Target, a PRD domain-containing protein from a Candidatus Aenigmatarchaeota archaeon: MRSQEIAQILFNKLQTKSILITLNAIEYLRLKLKGLEPEVHLNEEKEIIDIIESHINNLTNIEKEEILFSLYTILFSLAQKISQRVGAG

Starting binder, a 120-residue nanobody: QVQLQESGGGLVQPGGSLRLSCAASGLTEDFEFMSWYRQAPGKERELVATTTSSGTYTQYADSVKGRFTISRDNAKNTVSLQMNSLKPEDTAVYYCNLQVFTRRSVDDYWGQGTQVTVSS

Co-folded model of the target and the binder:
């Protein structure tokens, strides 16, 4: 439940962002799951990262993995929409 | 140039198993989804399973969960679909798909497909 609510917030924020921002959010969370402290370089990344950080200390590793899974799903959905617009190749 | 080649399709009885493979060549080191889709006659192509280059993300269509397993062998640049407990409803042409993400675009590559037929 908590992870799905966070994922919906991220989905709403990421629908209009570039694929790069979604990829960077994925990498950030992956590194946090490994116990590392990733750097944040761009203001657009910071908004998304702040959402993650505001919840991350209250989440289990399972819940963090569920959010990561949702981010991959968002990326996959964005990729499908772009491919339909541009066509094959 | 990226090229994908599927193998492993065939005719099998209900309850049987098949293992599909997709060999990829011409890949870059960019981020990617590797997926299996299928298309039955008269139906739209549907996603069956997907995974990332690291194998840390997988998704399955509800109709195949618990029966199919996607896996990746990075040393051979192959992705496989282990298909167990096959049903007549699984009959379709199965396609390997690769989506490669750059900074500004997503490139789609498709294999030619391999026929899977499940018949009693």
């Amino acid at each position: 439940m908590r992870s799905q609510e966070i994922a919906q917030i991220l989905f709403n924020k990421l629908q209009t962002k570039s694929i790069l921002i979604t990829l960077n959010a994925i990498e950030y969370l992956r590194l946090k799951l490994k116990g590392l402290e990733p750097e944040v370089h761009l203001n657009e990344e910071k908004e998304i990262i702040d959402i993650i950080e505001s919840h991350i200390n209250n989440l289990t590793n399972i819940e963090k993995e569920e959010i990561l899974f949702s981010l991959y799903t968002i990326l996959f959905s964005l990729a499908q929409k772009i491919s339909q617009r541009v066509g094959a190749g | 140039q990226v090229q994908l080649q599927e193998s492993g399709g065939g005719l099998v009885q209900p309850g049987g198993s098949l293992r599909l493979s997709c060999a990829a060549s011409g890949l870059t080191e960019d981020f990617e989804f590797m997926s299996w889709y299928r298309q039955a006659p008269g139906k739209e192509r549907e996603l069956v399973a997907t995974t990332t280059s690291s194998g840390t993300y997988t998704q399955y269509a509800d109709s195949v969960k618990g029966r199919f397993t996607i896996s990746r062998d990075n040393a051979k640049n192959t992705v496989s679909l282990q298909m167990n407990s096959l049903k007549p409803e699984d009959t379709a042409v199965y396609y390997c798909n690769l989506q490669v993400f750059t900074r500004r675009s997503v490139d789609d590559y498709w294999g030619q497909g391999t026929q899977v037929t499940v018949s009693s």

The site was helical and largely hydrophobic. Binder Phe31, Phe33 and Phe101 gathered around target Leu75, while binder Tyr57 lay against target Phe69, Tyr72 and Thr73. Binder Tyr37, Tyr57 and Asp108 formed hydrogen bonds to target Gln80, Thr73 and Ser83, respectively.

All structures and outcomes described here were computed rather than measured. Each binder mutant was made from, and compared with, the best design so far, termed the baseline. Numbering is sequential along each chain and follows no antibody scheme.

## Mutant 1

The mutations F33Y/Y57D/F101Q/D108A greatly loosened the binder's predicted hold. No reliable pose emerged. Polar groups had been introduced at aromatic positions that covered the hydrophobic surface, and Ala108 could not keep the side-chain bond to target Ser83. Any of these changes may have contributed.

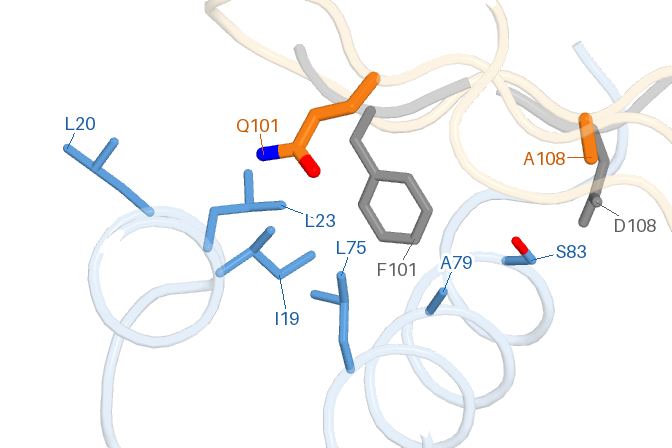
F101Q and D108A overlaid on the earlier pose, with old side chains gray, new ones orange, and target residues including Ile19, Leu75 and Ser83 blue. Each close-up shows one of several predicted models, with close polar atoms joined by dashes; the text follows the consensus of the predictions, so the two can differ.

## Mutant 2

F33L/Y57D/T58I/Q59R behaved in the prediction as a severely compromised binder, with an uncertain placement. Binder Thr58 and Gln59 had only grazed the target, so losing the rings of Phe33 and Tyr57 seemed the likelier cause, although neither was isolated here.

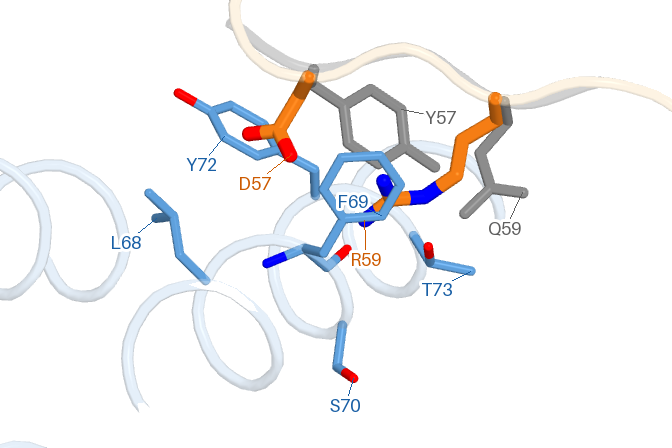
Y57D and Q59R overlaid on the earlier pose beside target Phe69, Tyr72 and Thr73.

## Mutant 3

Against the target, F33R/T50P/Q99P/D108R was predicted to perform far worse than the baseline. It could not be placed with confidence. Arginine brought charge to where binder Phe33 had met target Leu75 and Phe76, and the prolines may have distorted the backbone supporting the binding loops.

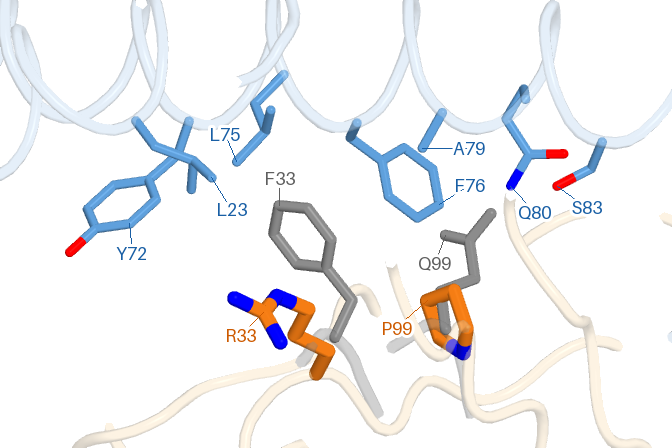
F33R and Q99P overlaid on the earlier pose near target Leu75, Phe76 and Ala79.

## Mutant 4

With T56K, the modelled hold became much looser. Binder Thr56 in CDR2 had only brushed target Phe69 and Tyr72, yet the mutant had no dependable pose. A long, charged side chain may fit poorly beside these rings, but such light contacts did not explain the size of the loss.

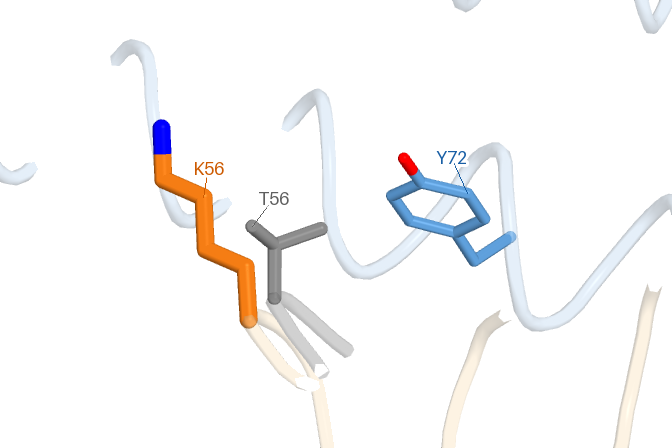
T56K overlaid on the earlier pose beside target Tyr72.

## Mutant 5

T58D/Q59E/F101I/D108S was predicted to be a compromised binder, and its contacts were uncertain. Binder Phe101 had spanned target Ile19, Leu23, Leu75 and Ala79, a patch that isoleucine might cover less fully. The added acidic residues or the shortened side chain at binder position 108 could also have mattered.

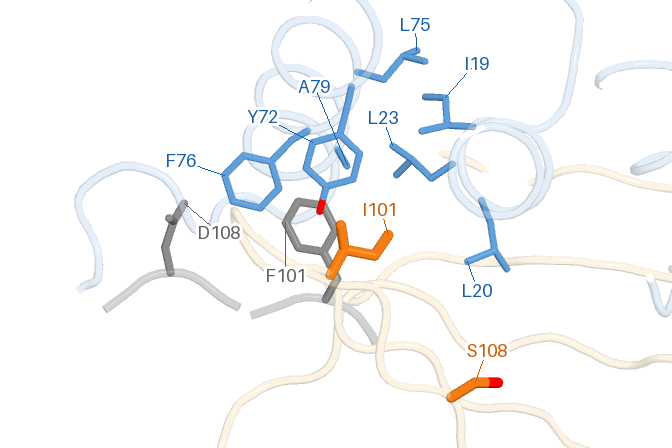
F101I and D108S with target Ile19, Leu23, Leu75 and Ala79.

## Mutant 6

The computed performance of E32N/T52N/Q99V/D107E fell far below the baseline, and no convincing pose was found. Of the binder residues replaced, only Thr52 had made substantial contact, against target Tyr72. The more polar asparagine may have suited that ring poorly, though the mutations were not separated.

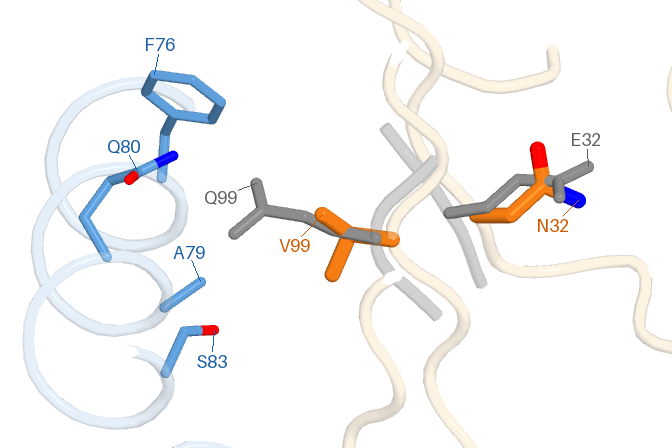
Q99V and E32N overlaid on the earlier pose, with target Phe76, Ala79, Gln80 and Ser83.

## Mutant 7

S54N tightened the predicted hold. Binder Ser54 had made no consistent contact, whereas Asn54 formed hydrogen bonds to target Glu27 and Tyr72. The longer amide apparently reached partners that serine could not, outweighing the lost bond between binder Asp108 and target Ser83. S54N was carried forward.

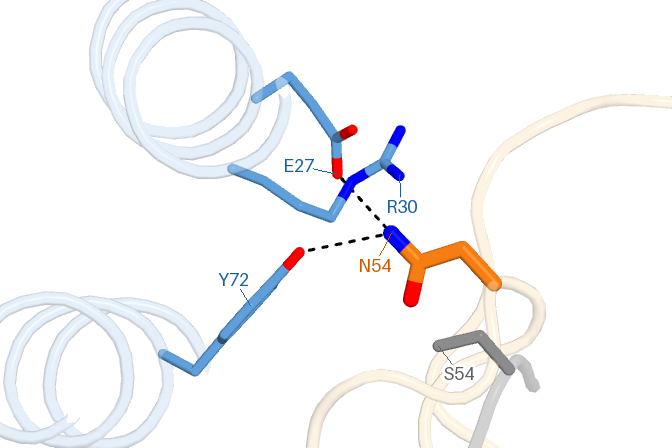
S54N with target Glu27, Arg30 and Tyr72.

## Mutant 8

Y57F/T58I/F101L/D108N behaved as a much poorer binder in the model. Binder Phe57 lacked the hydroxyl that had bonded to target Thr73 and also lost target Phe69. Binder Leu101 kept target Leu75 but gave up Ile19 and Ala79. The nanobody moved, and its Asn54 lost the bond to target Tyr72. A new bond from binder Asn108 to target Ser83 evidently did not compensate.

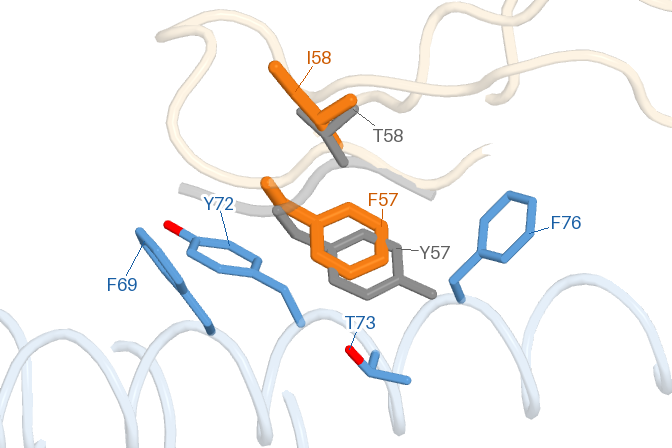
Y57F and T58I near target Phe69, Tyr72 and Thr73, with the old binder overlaid on the new pose.

## Mutant 9

F31M/N54K/T102M/D108W was predicted to perform worse than the baseline. Binder Lys54 gave up the asparagine's hydrogen bonds and sat near target Arg30, where the like charges probably repelled. Binder Met31 also lost target Leu75. Binder Trp108 lay against target Gln80 and Ser83, but the bond from binder Gln99 to that serine disappeared.

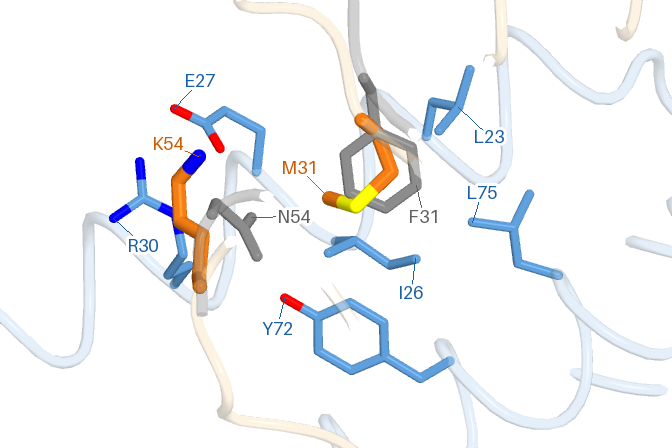
F31M and N54K with target Leu23, Glu27, Arg30 and Tyr72.

## Mutant 10

The predicted effect of T52F/Q99F/D107S/D108N was a tighter hold. Binder Phe52 kept target Tyr72 and added Leu75. At binder position 99, a hydrogen bond to target Ser83 gave way to ring contacts with target Ile19, Ala79 and Ile82, while binder Asn108 now bonded to that serine. Binder Ser107 made no lasting contact.

The nanobody repositioned, its Phe31 leaving target Tyr72 and Leu75 for Glu27. Fuller hydrophobic coverage plausibly drove the gain, and all four mutations entered the baseline.

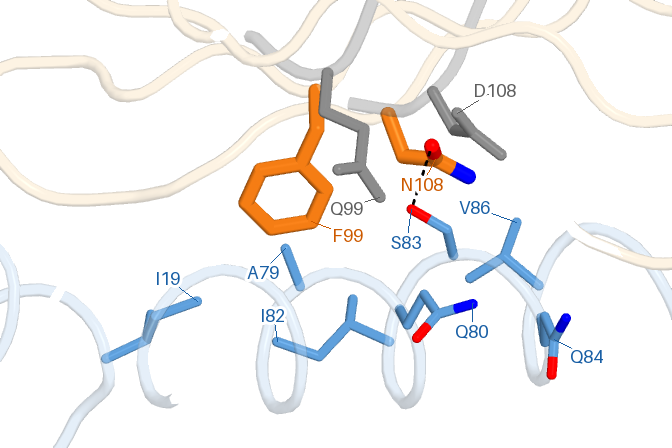
Q99F and D108N with target Ile19, Ala79, Ile82 and Ser83.

## Mutant 11

N54F/Y57Q/F99Y/S105L was modelled as a severely compromised binder, without a trustworthy pose. It removed both the amide that bonded to target Tyr72 and the ring lying beside that residue. It also added a hydroxyl at binder position 99, perhaps unfavorable among nonpolar neighbors.

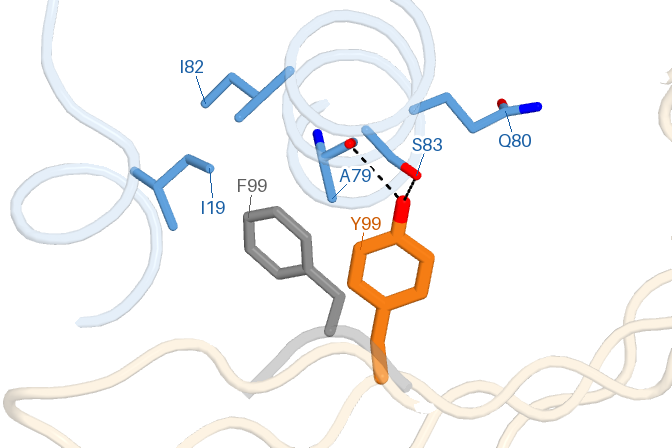
F99Y with target Ile19, Ala79 and Ile82.

## Mutant 12

Against the target, E32N was predicted to outperform the baseline. Neither side chain at this CDR1 position made persistent contact, although binder Tyr37 gained packing against target Gln80. Removing the charge may have acted indirectly, but the contacts gave no clear explanation. E32N was retained.

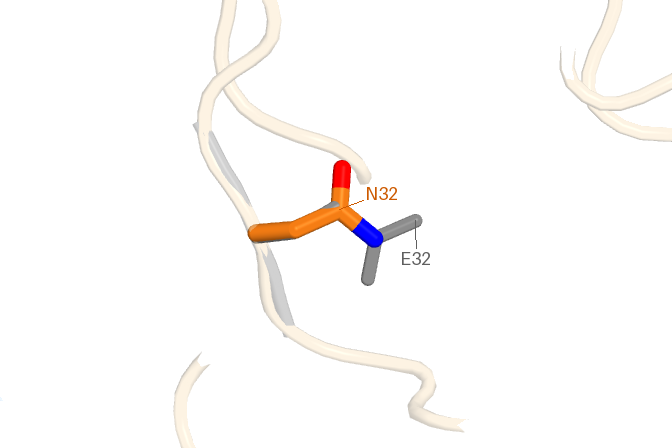
E32N, with no target residue near enough to be drawn.

## Mutant 13

S105D left the predicted hold neither tighter nor looser. Both serine and aspartate only skimmed target Leu20, suggesting that this CDR3 position was peripheral enough to tolerate a charge. The mutation was not kept.

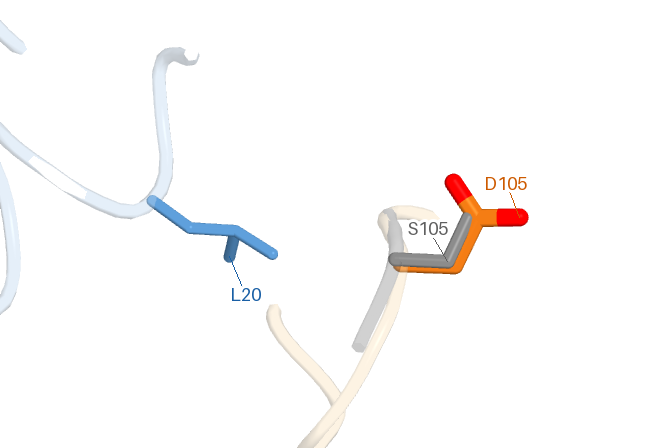
S105D beside target Leu20.

## Mutant 14

Y57V behaved as a greatly weakened binder in the prediction and had no reliable placement. Valine is hydrophobic, but it was probably too short to replace the ring across target Phe69, Tyr72 and Thr73, and its side chain could not bond to the threonine.

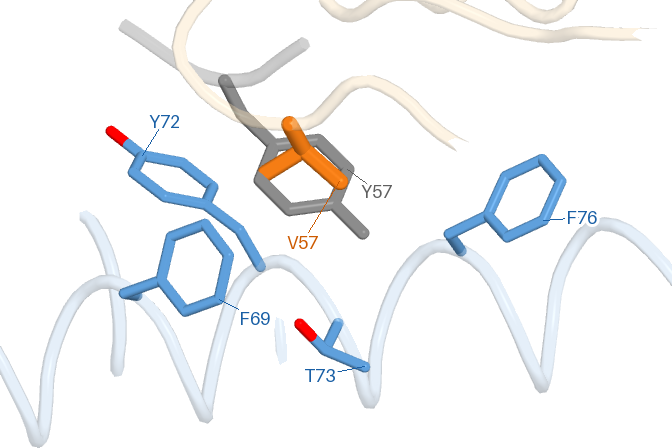
Y57V with target Phe69, Tyr72, Thr73 and Phe76.

## Mutant 15

F33L/Y57V/F101L/V106T performed far worse than the baseline in the model, and its pose was unresolved. Smaller aliphatic side chains replaced aromatic rings across the interface. Because Y57V alone had caused a large loss, the effect of the other mutations could not be judged.

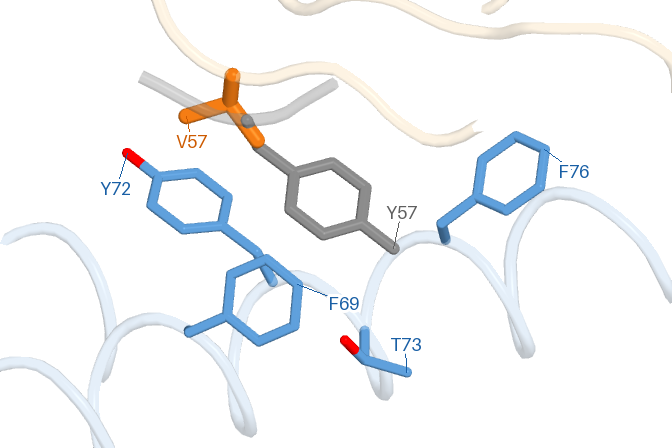
Y57V overlaid on the earlier pose near target Phe69, Tyr72 and Thr73.

## Mutant 16

Y57L made the computed hold much looser and left the binding geometry uncertain. Leucine is larger than valine, yet it too failed to substitute for binder Tyr57. This suggested that the surface around target Thr73 favored a flat ring, a hydroxyl, or both.

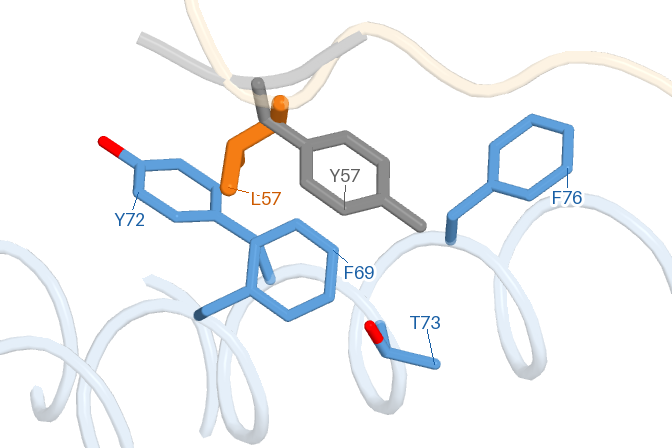
Y57L overlaid on the earlier pose near target Phe69, Tyr72 and Thr73.

## Mutant 17

F52N was predicted to be a poorer binder. Binder Phe52 had rested against target Tyr72 and Leu75, whereas Asn52 only grazed the tyrosine. Other contacts rearranged, with binder Phe31 regaining target Tyr72 and binder Phe33 losing target Ala79. This single mutation supported a packing role for the ring at position 52.

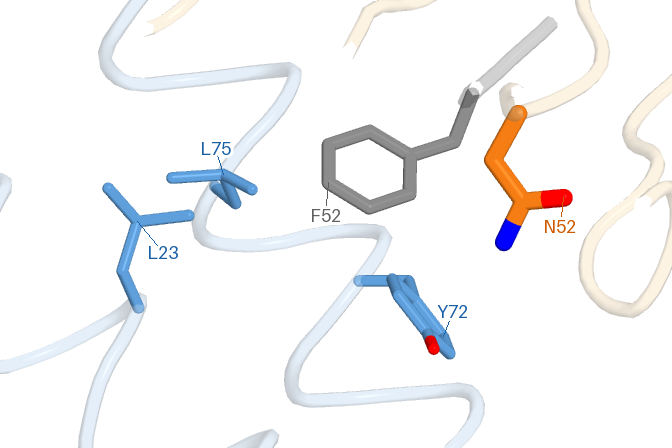
F52N with target Leu23, Tyr72 and Leu75.

## Mutant 18

The predicted performance of F99G was far below the baseline. Glycine kept none of the ring's contacts with target Ile19, Ala79 and Ile82. The binder also moved, and its Asn108 and Trp110 lost their hydrogen bonds to target Ser83. Binder Phe99 thus appeared both to fill the hydrophobic patch and to position its neighbors.

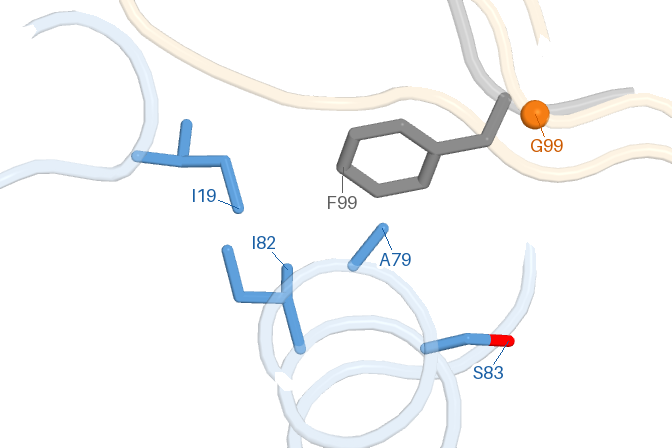
F99G with target Ile19, Ala79, Ile82 and Ser83.

## Mutant 19

F99L/F101V/R103K/N108D loosened the modelled hold. Binder Leu99 met target Phe76, Ala79 and Gln80 but missed Ile19 and Ile82, while binder Val101 retained only target Ile19. Binder Asp108 touched target Ser83 without a hydrogen bond. New contacts, including binder Lys103 with target Leu20 and binder Val106 with target Ala79 and Ile82, apparently did not offset these losses.

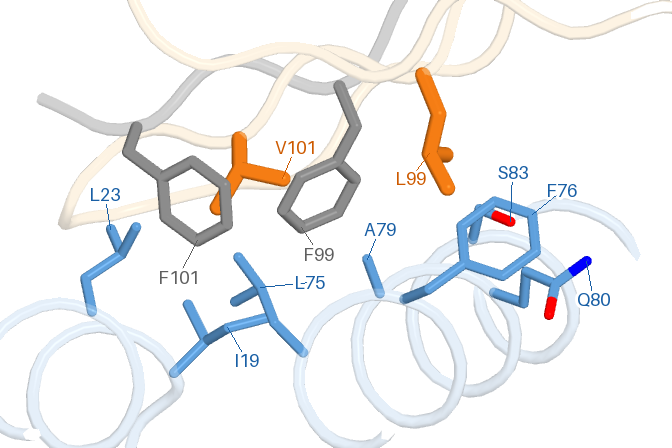
F99L and F101V with target Ile19, Leu23, Leu75, Phe76 and Ala79.

## Final design

The best design carried E32N/T52F/S54N/Q99F/D107S/D108N. It had a confidently modelled interface and was predicted to bind far better than the starting nanobody.

Final sequence: QVQLQESGGGLVQPGGSLRLSCAASGLTEDFNFMSWYRQAPGKERELVATTFSNGTYTQYADSVKGRFTISRDNAKNTVSLQMNSLKPEDTAVYYCNLFVFTRRSVSNYWGQGTQVTVSS

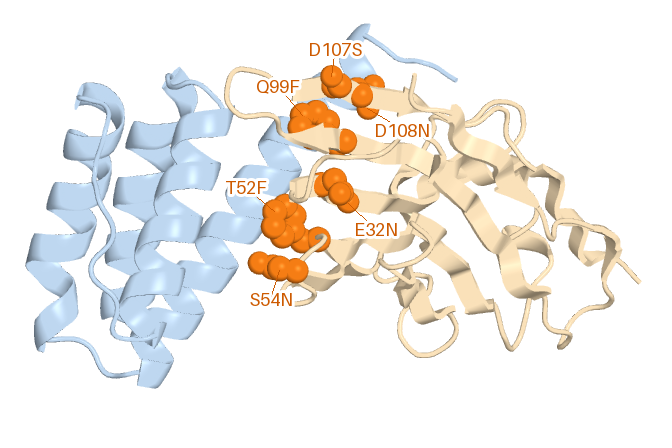
The final complex, with the target pale blue, the binder pale orange, and side chains that differ from the start as orange spheres.

The predictions favored broad aromatic coverage of the target's helices. Single mutations gave the clearest support to binder Tyr57 against target Phe69, Tyr72 and Thr73, binder Phe99 against target Ile19, Ala79 and Ile82, and binder Phe52 against target Tyr72 and Leu75. Binder Phe31, Phe33 and Phe101 completed this surface, although they were only changed alongside other residues.

Around these rings, the predictions favored neutral hydrogen-bonding side chains: binder Asn54 and Thr56 toward target Tyr72, and binder Asn108 and Trp110 toward target Ser83, with the tryptophan bonding to its backbone. Asparagine was also preferred to glutamate at binder position 32, for unclear reasons. The changes to avoid, by these predictions, were shrinking the interface aromatics or exchanging them for polar residues, placing lysine at binder position 56, and probably bringing positive charge near target Arg30.